Side-chain recognition between a minibinder and a Bacillales phycobilisome protein

A tryptophan projects from one helix of the target, a phycobilisome protein from Bacillales, offering a broad ring for packing and an NH for hydrogen bonding. Around it lies a mostly helical site, approached here by an 89-residue minibinder. Structures and outcomes alike are computed rather than measured, each effect reflecting how well a predicted interface is rated.

Target: MISVMQYYPIIEEVVKGIYAAYPELLEKYGERGKQKCFEDNQHHFAHLETAYLLRNAKVFTDYALWLNNILVNHGMKTDHLLDNFRRIEQAIRGRISPPEKEAAFLFYLQEAQQLLQQLHSDRSSFG

Starting binder: GITLLEIILVANIFELTEKQFKILLKVFLGDEDSKNVSKKDIKDLIEFLERRFDEKEDYFKDDFGFSSGRPKDSKEAAKEIIKRLKEKL

The two are predicted to dock like this:
């Protein structure tokens, strides 16, 4: 159903960028943490693919809010998820076929980032 | 009830085909009447899910706390999906 193997070169690029910007992540979480970052990006693309299949942006934005809640509850910052999505957005430009699918992925990522930025800015707890 | 997020988690981790994914959508989130999905298709999907469930034993033991796959949540969702599919037979 959802093959994300086609995105592995993009995911490698994104993960390298994250660890270049946040080198302390390797020290804090080791190589296992880097492997998990790669796996998380596989899930990001799986949810982008599903959102496109169903033509429903809420598929991706609900995923983003759900994941952010998990990350924050484990001491991670929303900024890290926002940075990850921004890097995906930059890395996919010109690399997704057909162009309609690329536009959809960009839209889903932008919508998710908007929601996360509002949540982060408000500093409120969600129950 | 089974949520769309739970269906997507299982579909991704178990590597369901598009046909299999659409069967889940139809049974749990689509038509009020699942008569449009054959009992053979449901039986085949249960068999596939049970095989994948056994294959994912090591994945479900993964206790890395902030993985977006959420091995524990996906395990419970898969068990519930299988249970409810069997109830449709």
């Amino acid at each position: 159903m959802i093959s994300v193997m086609q995105y592995y070169p993009i995911i490698e690029e994104v993960v390298k960028g994250i660890y270049a910007a946040y080198p302390e992540l390797l020290e804090k979480y080791g190589e296992r943490g880097k492997q998990k970052c790669f796996e998380d990006n596989q899930h990001h693309f799986a949810h982008l693919e599903t959102a496109y299949l169903l033509r429903n942006a809420k598929v991706f934005t609900d995923y983003a809010l759900w994941l952010n809640n998990i990350l924050v509850n484990h001491g991670m910052k929303t900024d890290h998820l926002l940075d990850n999505f921004r890097r995906i957005e930059q890395a996919i430009r010109g690399r997704i076929s057909p162009p309609e699918k690329e536009a959809a992925f960009l839209f889903y990522l932008q919508e998710a980032q908007q929601l996360l930025q509002q949540l982060h800015s408000d500093r409120s707890s969600f129950g | 009830g089974i949520t769309l997020l739970e269906i997507i988690l299982v579909a991704n981790i178990f590597e369901l085909t598009e046909k299999q994914f659409k069967i889940l959508l139809k049974v749990f989130l689509g038509d009020e009447d699942s008569k449009n999905v054959s009992k053979k298709d449901i039986k085949d999907l249960i068999e596939f899910l049970e095989r994948r469930f056994d294959e994912k034993e090591d994945y479900f033991k993964d206790d890395f706390g902030f993985s977006s796959g959420r091995p524990k949540d996906s395990k419970e969702a898969a068990k519930e999906i299988i249970k409810r599919l069997k109830e449709k037979l």

The binder's first helix lies across that tryptophan, W66, and target H43, A46, H47, T50 and L54. Its second helix sets F21 against target M1, T50 and L53. Its fifth helix and the preceding loop reach a region that includes target Y29, R32, K36 and D40. Each variant is compared with its parent, the best design so far.

The first substitution, L9I, alters a first-helix leucine that rests on target W66. The variant ranks lower. Isoleucine still meets the ring, but the binder shifts, and its S68 loses a hydrogen bond to target D40. Branching nearer the backbone may change how the helix seats in this parent.

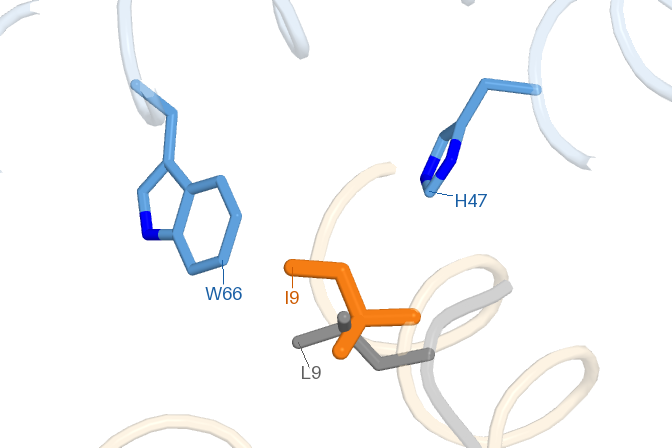
L9I beside target H47 and W66, with the old side chain gray, the new one orange and target residues blue. Only one of the repeated predictions is pictured each time, with dashes for its possible hydrogen bonds; the description keeps to bonds found in a majority of the models.

L4F/D62E enlarges a first-helix leucine touching target L54 and lengthens a loop aspartate that forms salt bridges with target R32 and K36. Predicted affinity is far lower, and the binder cannot be placed reliably. Since the charge is preserved, added bulk or reach is a plausible cause, though either substitution could be responsible.

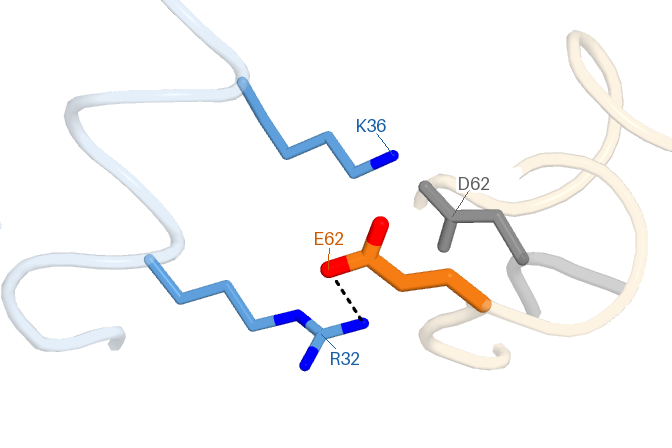
D62E with target R32 and K36.

In L16Y/S68Q, the original loop leucine makes a backbone hydrogen bond with target M1. The fifth-helix serine hydrogen-bonds to target D40 and nestles against H43, Y63 and L67. The pair is predicted to be tolerated, without gain, so the parent stays. Tyrosine keeps the backbone bond and adds packing against M1, while glutamine finds no lasting partner. Either the serine's contacts matter little or the tyrosine offsets their loss.

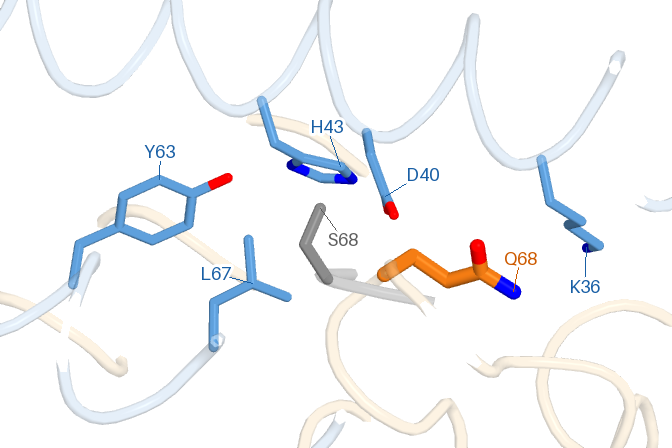
S68Q with target K36, D40, H43, Y63 and L67.

L9Y/F66V replaces the leucine on target W66 and a fifth-helix phenylalanine lying against target Y29, L71 and H74. This is expected to hurt greatly. No dependable bound arrangement emerges. Tyrosine may crowd the tryptophan, or valine may leave empty much of the space that the phenyl ring fills.

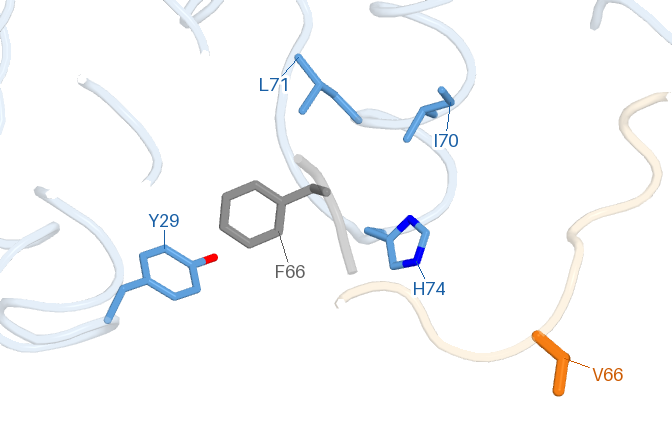
F66V laid onto the parent's pose, with target Y29, I70, L71 and H74.

L5E/E18D changes another first-helix leucine on target W66, together with a second-helix glutamate that only grazes target M1 and L53. The variant ranks far lower, and its placement is uncertain. The cost of pressing a carboxylate against a largely nonpolar ring is a likely explanation, although L5E is not tested alone.

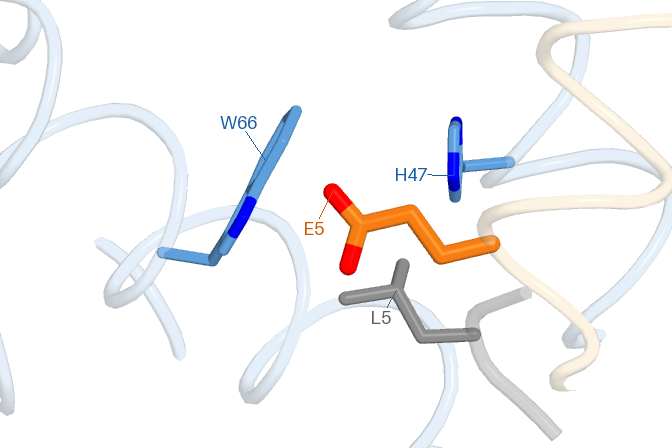
L5E with target H47 and W66.

L25F/D62N enlarges a second-helix leucine at the fringe of target L54 and neutralizes the aspartate paired with target R32 and K36. The combination is predicted to be severely damaging. With no trustworthy complex to inspect, lost charge attraction is a reasonable suspect, but so is a poorly fitting phenylalanine.

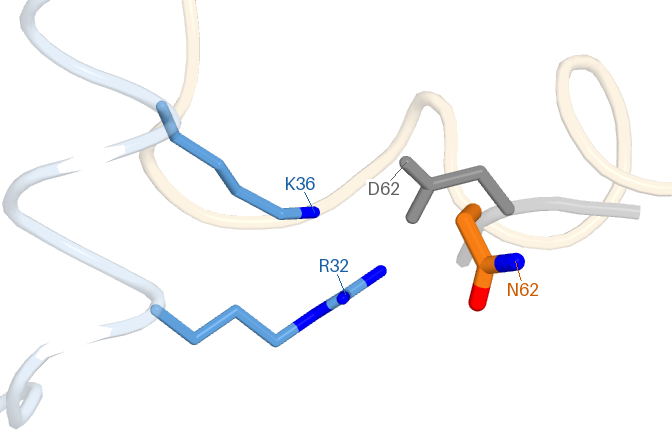
D62N with target R32 and K36.

L9S puts a small polar residue in place of the leucine on target W66. By itself, it sends predicted affinity far lower and leaves the binding geometry unresolved. Serine presumably cannot cover the ring as leucine does, which suggests that this position needs nonpolar bulk.

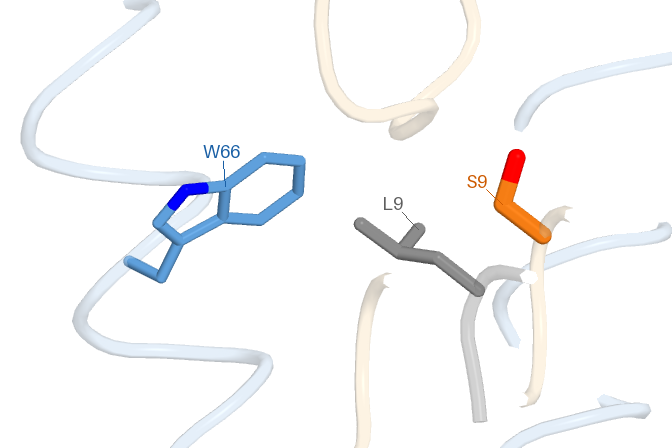
L9S with target W66.

I13Q/F64D exchanges a first-helix isoleucine on target H43 and a loop phenylalanine lying along target R32, G33 and K36. The ranking hardly moves, and the parent is retained. Glutamine makes no persistent contact, but the new aspartate forms a salt bridge with R32. Binder D73 gains a hydrogen bond to target W66, while binder D62 loses its bridge to K36. These and other gains and losses may roughly cancel.

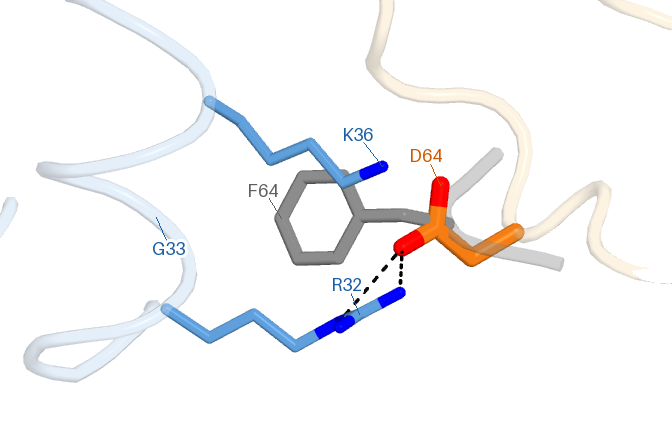
F64D with target R32, G33 and K36.

L4V/L9F shrinks the leucine on target L54 and makes the one on target W66 aromatic. The result ranks far lower, with no credible docking. Like the variant containing L9Y, it hints that a ring is too large at binder position 9, but in both cases a second substitution clouds the inference.

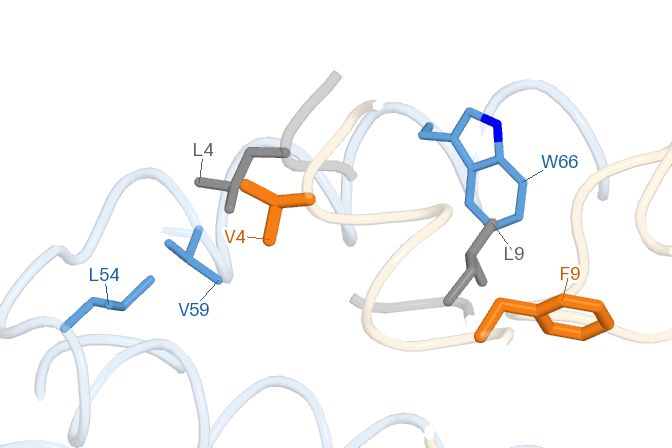
L4V and L9F with target L54, V59 and W66.

F66K/S68K places lysines in the fifth helix, where phenylalanine touches target Y29, L71 and H74 and serine bonds to target D40. A large drop in affinity is predicted. The binder has no well-defined position, so no salt bridge to D40 can be assumed. Long, charged side chains may suit neither the phenylalanine's nonpolar surroundings nor the serine's small space.

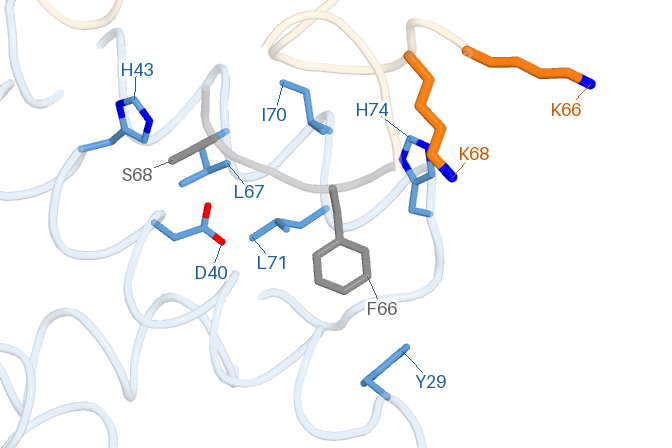
F66K and S68K laid onto the parent's pose, with target Y29, D40, H43, L67, I70, L71 and H74.

L16E alters the loop leucine whose backbone bonds to target M1. It is expected to hurt. The backbone bond survives, yet binder F64 loses its packing on target R32, and binder F66 parts from target L71 and H74. The local contacts do not explain these changes elsewhere.

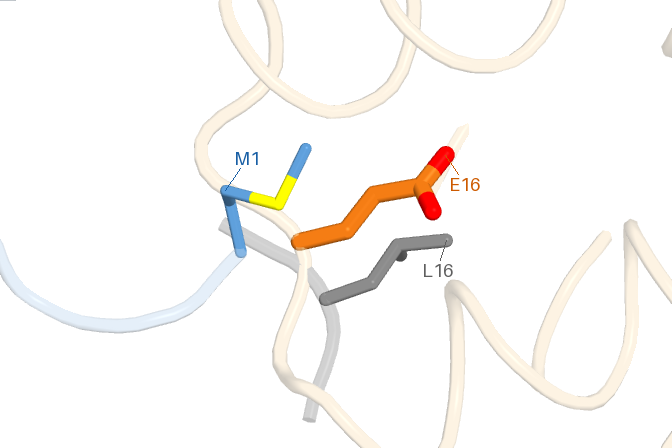
L16E with target M1.

I8T/K22F replaces a first-helix isoleucine lying on target H47 and T50 and a second-helix lysine with no regular target partner. This variant ranks far higher and becomes the parent. Threonine only brushes the target, whereas phenylalanine settles against target L53 and L54, and binder E18 and L25 now press on those leucines too. Fuller coverage of this nonpolar patch is a likely reason, although the contributions of the two substitutions cannot be separated.

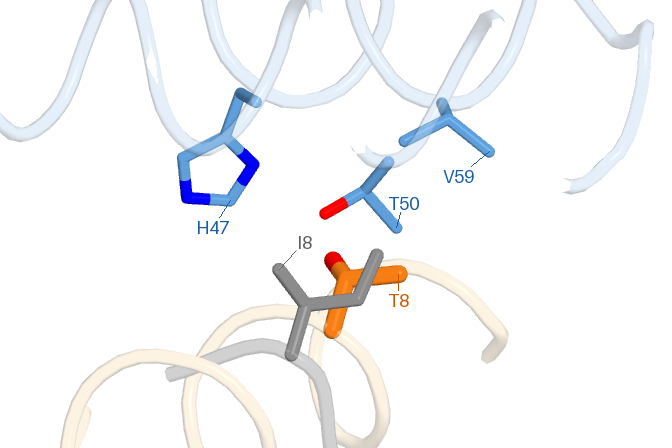
I8T with target H47, T50 and V59.

N12R changes a first-helix asparagine that, in the new parent, touches target A46 and hydrogen-bonds to target T50. The substitution is predicted to be highly damaging. Arginine bonds to target Q42 instead and lies along H43 and A46. Meanwhile binder F21 loses target M1, and binder D73 loses the hydrogen bond it makes to target W66 in the parent. The long side chain probably disturbs a close fit that asparagine allows.

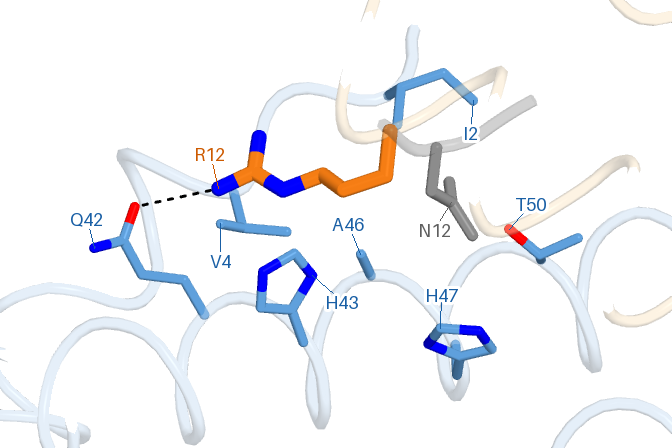
N12R with target residues including Q42, H43, A46 and T50.

S74T adds a methyl group to a fifth-helix serine that has no sustained contact with the target. Predicted affinity is higher, and the substitution joins I8T/K22F in the parent. Threonine does not engage the target either, so the contacts leave this gain unexplained.

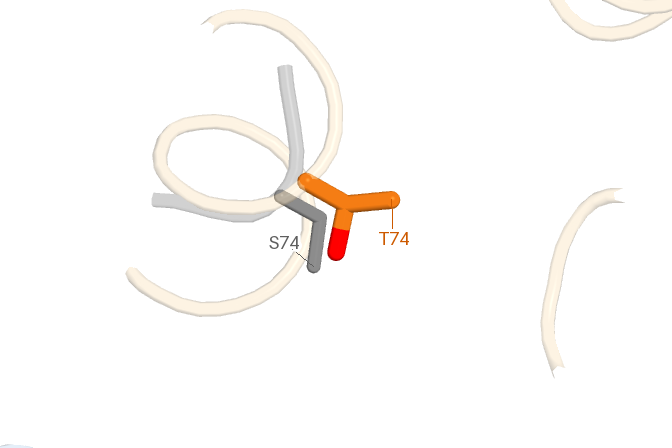
S74T, with no target residue near enough to be drawn.

L9I is now made in this parent, where the leucine still rests on target W66. The variant ranks about the same and is not adopted. Isoleucine keeps the ring contact, with no change elsewhere. The contrast with its cost in the starting design suggests that the revised interface better accommodates a small difference in shape.

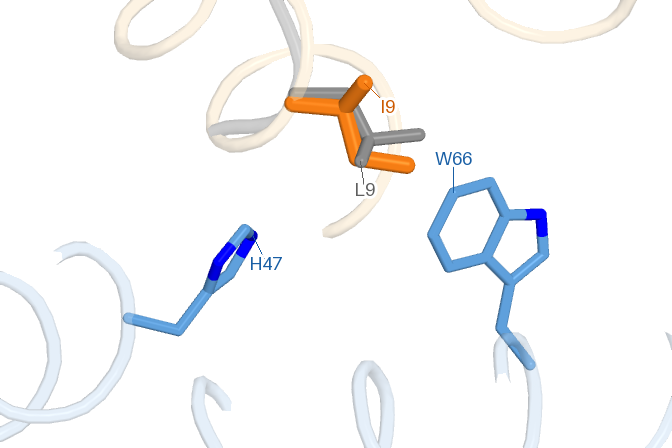
L9I with target H47 and W66.

E18L/D73M replaces the glutamate against target L53 and the fifth-helix aspartate that both touches and hydrogen-bonds to target W66. It is expected neither to help nor to hurt, and the parent stands. Leucine contacts target M1 instead, methionine lies against W66 without the hydrogen bond, and the binder's first helix gains contact with target H47 and T50. Added packing may compensate for the lost bond.

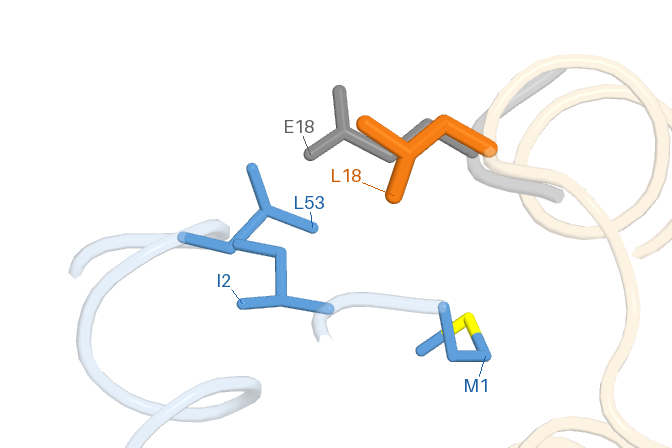
E18L with target M1, I2 and L53.

The best design overall is I8T/K22F/S74T, which ranks far higher than the start and has a confidently predicted interface.

Final binder: GITLLEITLVANIFELTEKQFFILLKVFLGDEDSKNVSKKDIKDLIEFLERRFDEKEDYFKDDFGFSSGRPKDTKEAAKEIIKRLKEKL

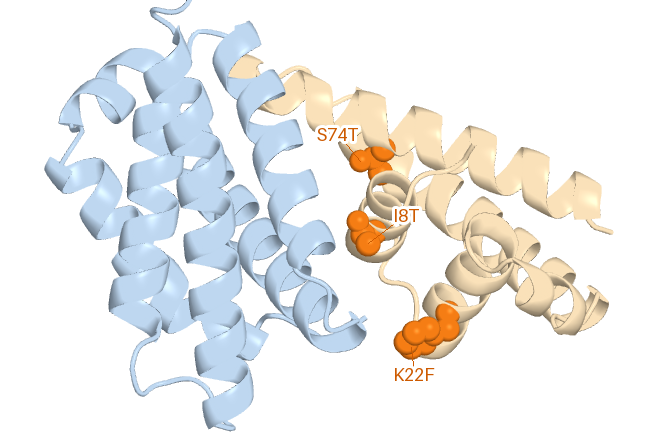
The whole final complex, with the target pale blue, the binder pale orange and side chains that differ from the start as orange spheres.

For this target, the predictions favor nonpolar cover on two patches. Target W66 takes binder leucines at positions 5 and 9, with isoleucine at 9 tolerated only in the improved design. Target L53 and L54 take binder F21, F22 and L25. The phenylalanine at 22 is favored in company with threonine at 8, and threonine at 74 is expected to help without steady target contact. Elsewhere, the favored design keeps an aspartate at 62 against target R32 and K36, a phenylalanine at 66 against target Y29 and L71, and a backbone bond from position 16 to target M1.

The predictions argue against serine at binder position 9, arginine at 12 and glutamate at 16. Paired substitutions also warn, less conclusively, against a ring at 9, an acid at 5, and replacing D62 or F66. Binder positions 13, 18, 64, 68 and 73 appear more forgiving, each accepting a different side chain in one combination with little predicted change.